# Substitutions in a nanobody against a bacterial tetratrico peptide repeat protein

The target was the Tetratrico peptide repeat group 5 domain-containing protein from Bacilli.

Target sequence: MSSEELEDALLGLGSTYRTLGEYEKSKQIFLKGMETYPDNKAIQTFYAMTLYNLKEHSKAMEILLNCLTETTKDPAILSYRKAIDFYSNQLDRLWK

Starting nanobody, numbered sequentially along the chain: EVQLVESGGGLVQAGGSLRLSCVASGITKSLKWLAWYRQPPGNERDWVATIVYDITIYADSVKGRFTVSRDNAKNTLYLQMNSLEPEDTATYYCWDHTRAIWGQGTLVTVSS

Co-folded model of the target and the binder:
């Protein structure tokens, strides 16, 4: 299986297990996918969906916000990139 | 634009076999993440099998009896159904996971 085929297969299989309710299997597949293909933002995005199902909501939000600021071309979102990145891993933190 | 059309359904006796086809019009890459679902009369749609490239996974109820395959040259997904049981009676749908589209369905009736 080629590297491109494996990349797509890990994404598809991880997503398939998530939609079947096999969330821990899905998580392990996506972790392998991100280890092997760390620049694939689609794998990261679907991983965050699985984290949501596992109730790891803060980590899911962090991943999605980082993906958003790394991939967006929307100038309004880009103008807040530093703020979004700053809050992405500390959404529950109170600032005063 | 991708469209999915199923065919090959019909009436078959218990213990018999049928082969369903799902033909996709469009790009061959669209056949990477495909699935079969079925809807028994008066019931919800149930997952049957998924194929991701050469990786296949099956519902427990069909494992060992049904086989998914594809022919990329024809943009076609197949479901080979063997040892059919009356409980397999349903409308069978193919699903393109990448594009979130369904086919129109093909009816399979298994008589005892």
């Amino acid at each position: 299986m080629s590297s491109e085929e494996l990349e797509d297969a890990l994404l598809g299989l991880g997503s398939t297990y998530r939609t079947l309710g096999e969330y821990e299997k899905s998580k392990q597949i996506f972790l392998k996918g991100m280890e092997t293909y760390p620049d694939n933002k689609a794998i990261q995005t679907f991983y965050a969906m699985t984290l949501y199902n596992l109730k790891e909501h803060s980590k899911a939000m962090e991943i999605l916000l980082n993906c958003l600021t790394e991939t967006t071309k929307d100038p309004a979102i880009l103008s807040y990139r530093k703020a979004i990145d700053f809050y992405s891993n500390q959404l529950d933190r109170l600032w005063k | 634009e991708v469209q999915l059309v199923e065919s090959g359904g019909g009436l078959v006796q218990a213990g018999g076999s049928l082969r369903l086809s799902c033909v996709a019009s469009g790009i061959t890459k669209s056949l990477k993440w495909l699935a079969w679902y079925r809807q028994p009369p008066g019931n919800e749609r149930d997952w049957v099998a998924t194929i991701v490239y050469d990786i296949t996974i099956y519902a427990d109820s069909v494992k060992g009896r049904f086989t998914v395959s594809r022919d990329n040259a024809k943009n076609t997904l197949y479901l080979q159904m063997n040892s059919l049981e009356p409980e397999d009676t349903a409308t069978y749908y193919c699903w393109d996971h990448t594009r979130a589209i369904w086919g129109q369905g093909t009816l399979v009736t298994v008589s005892s």

All structures and effects described here were predicted by computation, and none was tested in the laboratory.

## Trp33→Asn + Val52→Lys

Binder Trp33, in CDR1, hydrogen-bonded to the backbone of target Asp8 and lay against Leu11 and Gly12. Binder Val52, in CDR2, covered target Ala9 and Gly12. In the starting design, these substitutions seemed highly unfavorable to predicted binding. No reliable binding mode emerged, perhaps because polar side chains suited this largely apolar patch poorly.

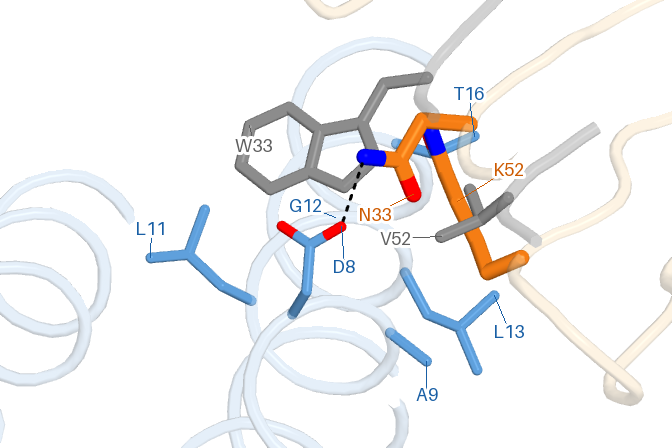
Trp33→Asn + Val52→Lys near target Asp8, Ala9, Leu11 and Gly12, with old side chains gray, new ones orange and target residues blue. The close-ups each come from a single predicted structure, whose polar contacts are dashed; some don't hold up in repeat predictions, and the text doesn't count them.

## Tyr53→Val

Tyr53, in CDR2, contacted target Glu5, Asp8 and Ala9 and hydrogen-bonded to Asp8. Relative to the parent (the best design so far), the mutant was predicted to bind better, and it became the new parent. Val53 kept contact with Glu5 and Ala9. Binder Trp33 gained contact with target Ser15 and a hydrogen bond to Thr16, while binder His97 lost its bond to Ser15. The smaller side chain may have let the binder settle differently against the helix.

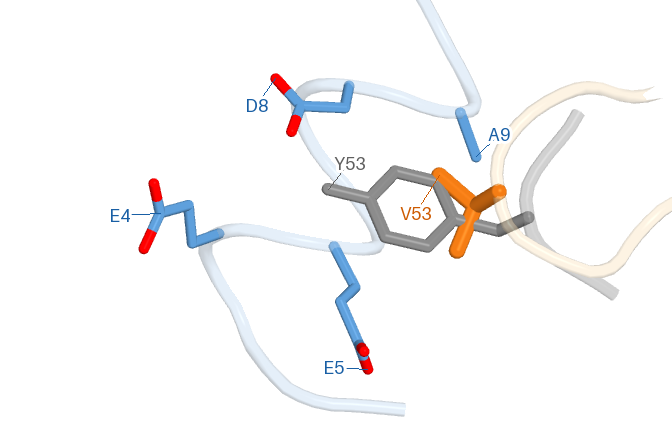
Tyr53→Val beside target Glu5, Asp8 and Ala9.

## Lys32→Ala + Ile55→Pro

Lys32, in CDR1, formed a salt bridge with target Asp8, whereas Ile55, in CDR2, only grazed target Met1 and Ala9. With both substitutions introduced, binding was expected to weaken sharply. The mutant could not be placed reliably. Either the missing charge pair or a proline-constrained loop could have been responsible.

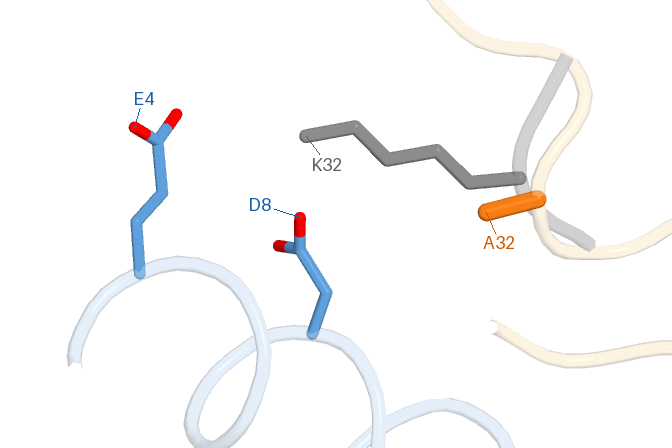
Lys32→Ala, overlaid on the parent's pose, near target Glu4 and Asp8.

## Val53→Leu + Ile57→Tyr

In CDR2, Val53 touched target Glu5 and Ala9, and Ile57 rested on target Leu13 and Tyr17. In the calculations, this pair appeared to compromise binding severely. No dependable complex was obtained, possibly because the larger side chains crowded the helix.

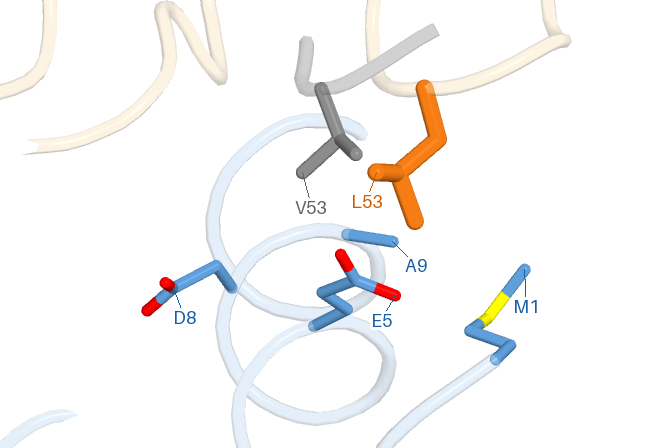
Val53→Leu near target Glu5, Asp8 and Ala9.

## Trp33→Tyr + Ile57→Leu

Trp33 contacted target Leu11, Gly12 and Ser15 and hydrogen-bonded to Thr16; Ile57 met target Leu13 and Tyr17. Following these substitutions, the target was predicted to be bound less well than by the parent. Tyr33 bonded to the Asp8 backbone and binder His97 regained its bond to Ser15, but Leu57 made only glancing contact. Reduced apolar packing may have outweighed the new bonds.

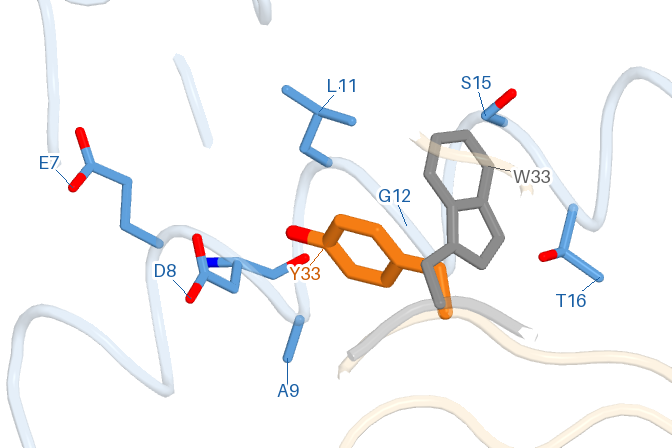
Trp33→Tyr among target Asp8, Leu11, Gly12, Ser15 and Thr16.

## Val53→Ser + Ile57→Leu

Val53 lay against target Glu5 and Ala9, and Ile57 against target Leu13 and Tyr17. Placed in the parent, the pair seemed unfavorable to modelled binding. Leu57 preserved both contacts, whereas Ser53 scarcely reached the target. This suggested a packing loss at position 53, although neither substitution was isolated.

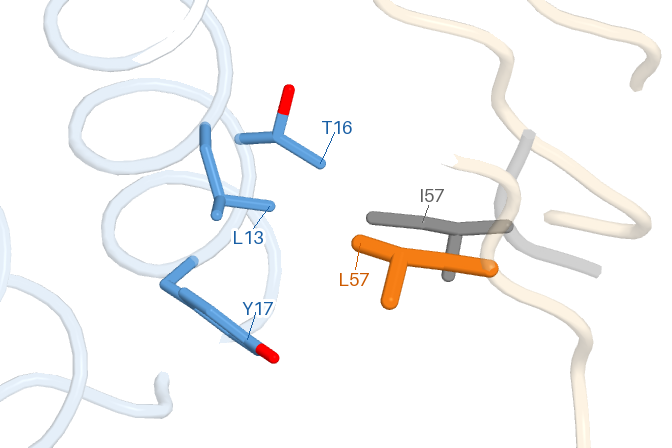
Ile57→Leu beside target Leu13, Thr16 and Tyr17.

## Lys32→Thr + Val53→Arg

Lys32 paired with target Asp8, and Val53 contacted target Glu5 and Ala9. Compared with the parent, the mutant was computed to bind far worse. It had no credible binding mode. Threonine could not form the salt bridge, and arginine may have been too bulky despite the nearby acidic residues.

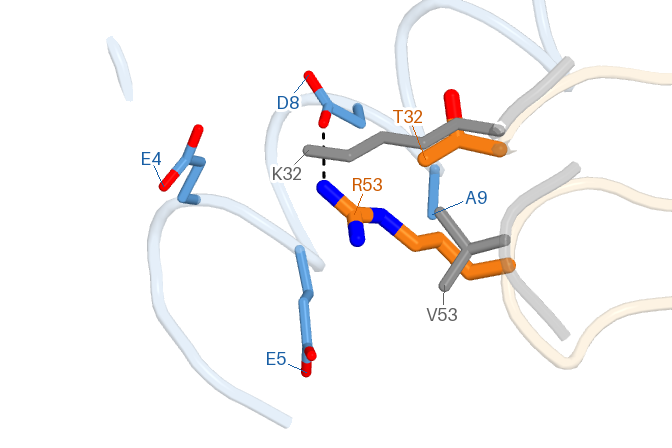
Lys32→Thr + Val53→Arg near target Glu4, Glu5, Asp8 and Ala9.

## Ile57→Leu + Thr98→Gly

Ile57 touched target Leu13 and Tyr17, while Thr98, in CDR3, had no persistent target contact. With these substitutions introduced, binding was predicted to improve, and both were carried forward. Leu57 kept the same partners, and Gly98 made no lasting contact. Binder Trp33 traded target Ser15 and Thr16 for packing and a backbone hydrogen bond at Asp8, and binder His97 bonded to Ser15. Glycine may have allowed CDR3 to adjust, but the two effects were not separated.

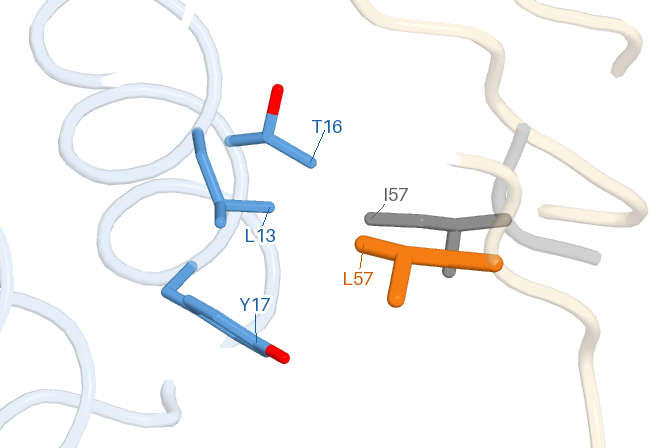
Ile57→Leu with target Leu13, Thr16 and Tyr17.

## Leu34→Met + Thr50→Ser

Leu34, in CDR1, made no consistent target contact, and Thr50, in CDR2, leaned on target Thr16. In the model, the pair appeared to boost binding, so this mutant became the parent. Met34 likewise lacked a stable contact, and Ser50 only brushed Thr16. The contacts did not explain the gain.

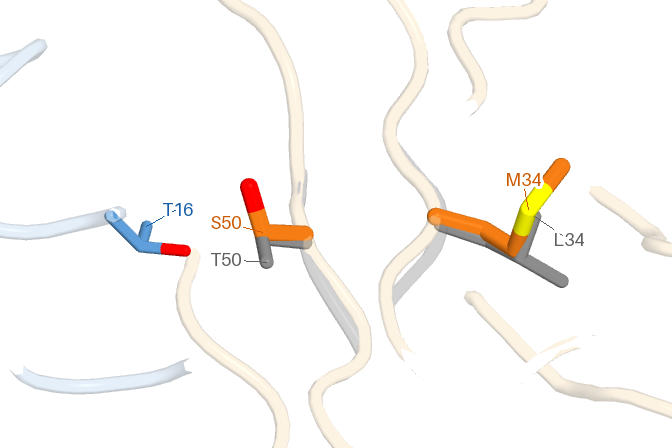
Leu34→Met + Thr50→Ser shown with target Thr16.

## Val52→Ser

Val52 sat against target Ala9, Gly12 and Leu13. After this single substitution, the target was expected to be bound far less well than by the parent. Ser52 still touched Gly12 and Leu13 and hydrogen-bonded to the backbone of Ala9 and Leu13. Because a helical backbone is already hydrogen-bonded internally, these bonds probably compensated poorly for losing valine's apolar surface.

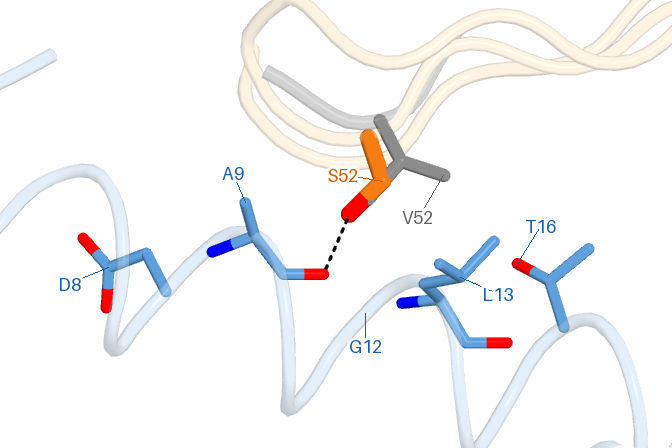
Val52→Ser facing target Ala9, Gly12 and Leu13.

## Val53→Ala + His97→Gln

Val53 contacted target Glu5, Asp8 and Ala9. His97, in CDR3, hydrogen-bonded to target Ser15 and lay against it and Thr19. In the parent, these substitutions seemed strongly unfavorable to predicted binding. Gln97 bonded to Ser15 and Thr16, but Ala53 hardly reached the target. Binder Trp33 and Leu57 also lost packing against target Asp8 and Leu13, respectively. Added hydrogen bonds apparently did not offset a looser fit.

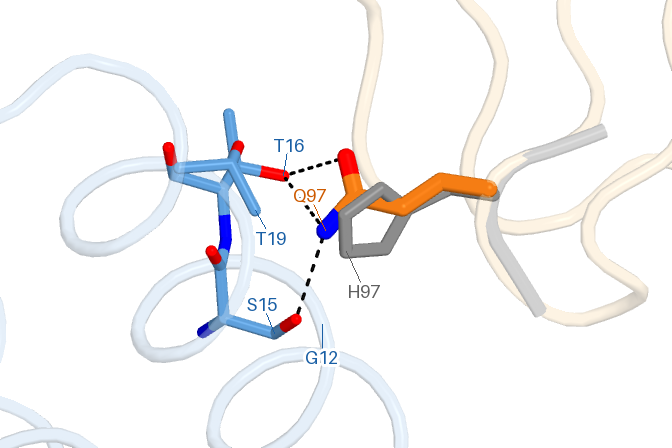
His97→Gln near target Ser15, Thr16 and Thr19.

## Trp33→Ser + Leu57→Trp

Trp33 covered target Asp8, Leu11 and Gly12, and Leu57 met target Leu13 and Tyr17. Relative to the parent, the mutant was predicted to bind much worse. Its position on the target was uncertain. Serine may have left a gap, and tryptophan may have overfilled position 57.

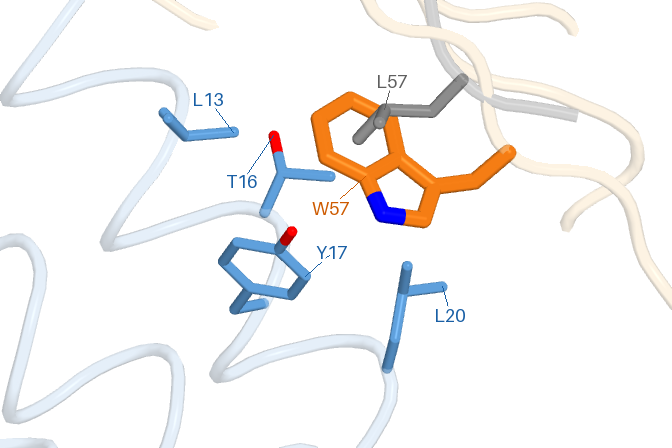
Leu57→Trp near target Leu13, Thr16, Tyr17 and Leu20.

## Lys32→Arg + Val52→Leu

Lys32 formed the salt bridge to target Asp8, and Val52 touched target Ala9, Gly12 and Leu13. With both substitutions introduced, computed binding weakened greatly. Arg32 retained the salt bridge, but Leu52 lost Ala9 and the binder shifted on the target. Leucine may have been too long to fit over Gly12, although arginine could also have contributed.

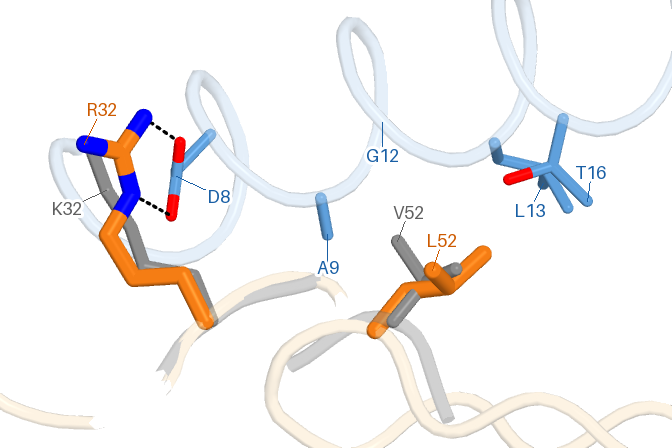
Lys32→Arg + Val52→Leu near target Asp8, Ala9, Gly12 and Leu13.

## Ser50→Thr + Val53→Ser

Ser50 lightly touched target Thr16, and Val53 rested on target Glu5, Asp8 and Ala9. In the calculations, the pair appeared to compromise binding heavily. Thr50 restored packing with Thr16, but Ser53 made only marginal contact. Binder Trp33 and Val52 lost packing with target Asp8 and Leu13, respectively, suggesting a wider loosening of the interface.

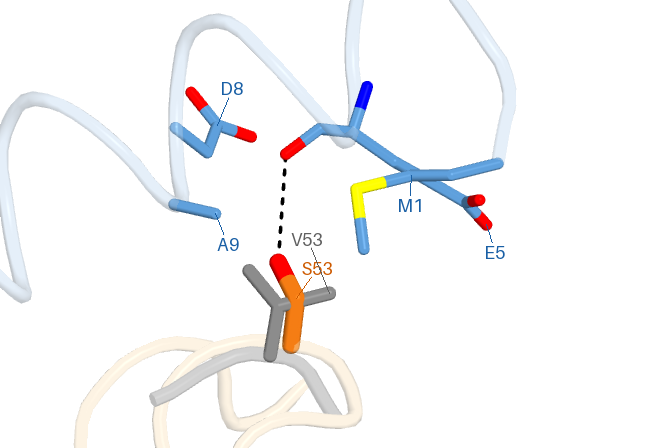
Val53→Ser beside target Glu5, Asp8 and Ala9.

## Val53→Ala

Val53, which contacted target Glu5, Asp8 and Ala9, was here changed alone. Following the substitution, the target was predicted to be bound less well than by the parent. Ala53 only skimmed Ala9, and binder Leu57 lost target Leu13, although binder Trp33 gained a hydrogen bond to Asp8. Alanine was probably too short for the site. The larger decline with Val53→Ala + His97→Gln implied that glutamine had added a penalty.

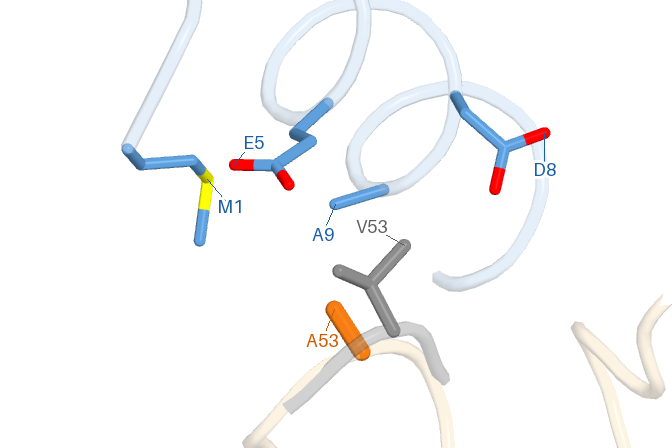
Val53→Ala beside target Glu5, Asp8 and Ala9.

## Trp33→Tyr + Leu57→Phe

Trp33 lay across target Asp8, Leu11 and Gly12, and Leu57 against target Leu13 and Tyr17. Placed in the parent, these aromatic replacements seemed very unfavorable to modelled binding. No trustworthy arrangement was found. Tyrosine may have covered too little of the helix, while phenylalanine may have been too broad for position 57.

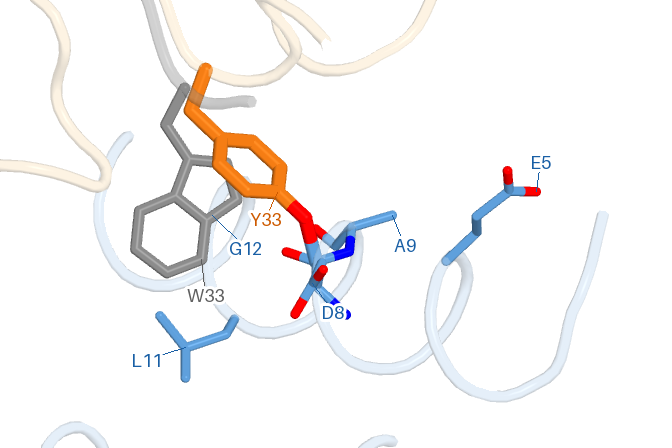
Trp33→Tyr near target Asp8, Leu11 and Gly12.

## Ser50→Asn + Val52→Thr

Ser50 grazed target Thr16, and Val52 covered target Ala9, Gly12 and Leu13. Compared with the parent, the mutant was expected to bind far worse. Its contacts could not be assigned reliably. Threonine resembles valine in shape, so its hydroxyl may have been costly to bury, but an effect of Asn50 could not be excluded.

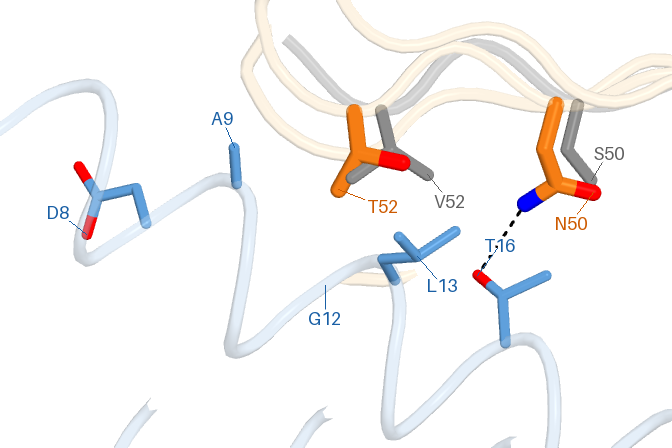
Ser50→Asn + Val52→Thr near target Ala9, Gly12, Leu13 and Thr16.

## Trp33→Leu + Val53→Ser

Trp33 bonded to the backbone of target Asp8 and covered Leu11 and Gly12; Val53 touched target Glu5, Asp8 and Ala9. With the pair introduced, binding was predicted to weaken markedly. No well-defined complex resulted. Both substitutions reduced apolar surface and leucine lacks a side-chain hydrogen-bond donor, either of which may have mattered.

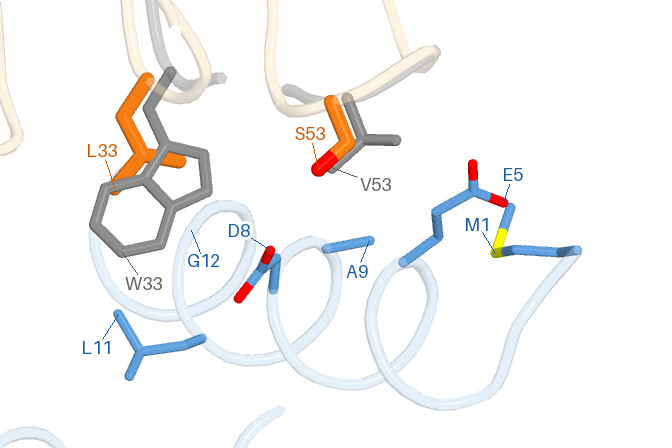
Trp33→Leu + Val53→Ser near target Glu5, Asp8, Ala9, Leu11 and Gly12.

## Ser50→Arg + Leu57→Gly

Ser50 just reached target Thr16, and Leu57 contacted target Leu13 and Tyr17. In the model, these substitutions appeared to compromise binding severely. The binder's placement was unresolved. Arginine may have crowded Thr16, and glycine offered no side chain for the hydrophobic patch.

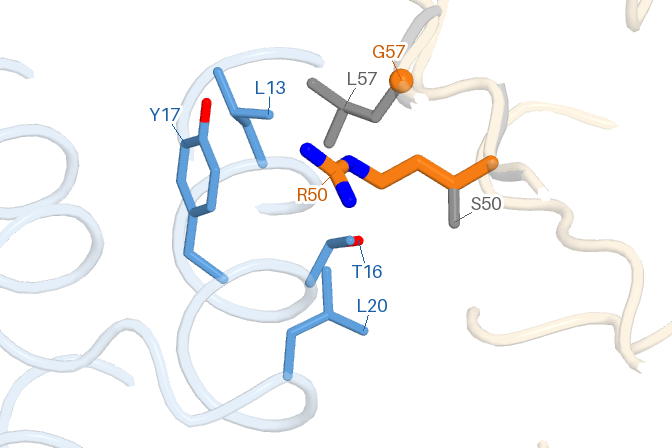
Ser50→Arg + Leu57→Gly, overlaid on the parent's pose, near target Leu13, Thr16, Tyr17 and Leu20.

## The resulting design and the target's preferences

The best design carried Leu34→Met + Thr50→Ser + Tyr53→Val + Ile57→Leu + Thr98→Gly. It was predicted to bind far better than the starting nanobody, with moderate confidence in the modelled interface.

Final sequence: EVQLVESGGGLVQAGGSLRLSCVASGITKSLKWMAWYRQPPGNERDWVASIVVDITLYADSVKGRFTVSRDNAKNTLYLQMNSLEPEDTATYYCWDHGRAIWGQGTLVTVSS

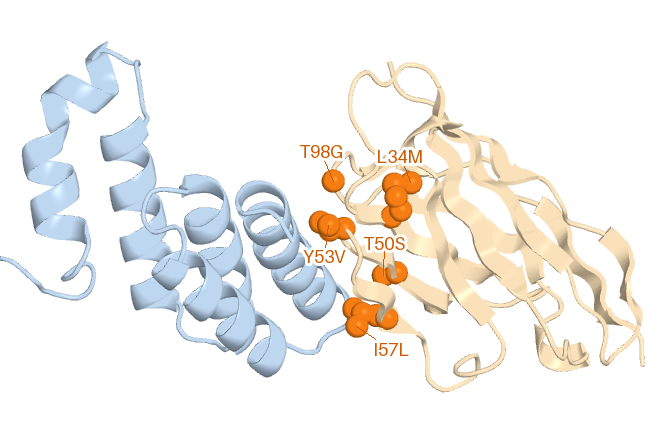
The final complex, with the target pale blue, the binder pale orange and the side chains that differ from the start as orange spheres.

The predictions favored close apolar packing along the target helix from Glu5 to Leu20. Binder Trp33 supplied a broad ring over target Leu11 and Gly12 and a hydrogen bond to the Asp8 backbone. Valine was preferred at binder position 52, over target Ala9, Gly12 and Leu13, and at position 53, beside target Glu5, Asp8 and Ala9. Only these two preferences were supported by single substitutions. An aliphatic residue at binder position 57 covered target Leu13 and Tyr17, while binder Ile55 touched Leu13 and framework Trp47 met target Leu20.

The favored design also kept polar partners, with binder Lys32 pairing with target Asp8 and binder His97 engaging target Ser15 and Thr19. Binder Met34, Ser50 and Gly98 arrived in favorable pairs but made little direct contact.

The predictions argued against polar residues at position 52, against shrinking Val53, and against trading packing for extra hydrogen bonds. Less conclusively, double mutants argued against replacing Lys32, Trp33 or His97, against lengthening either valine, against asparagine or arginine at position 50, and against aromatic residues or glycine at position 57.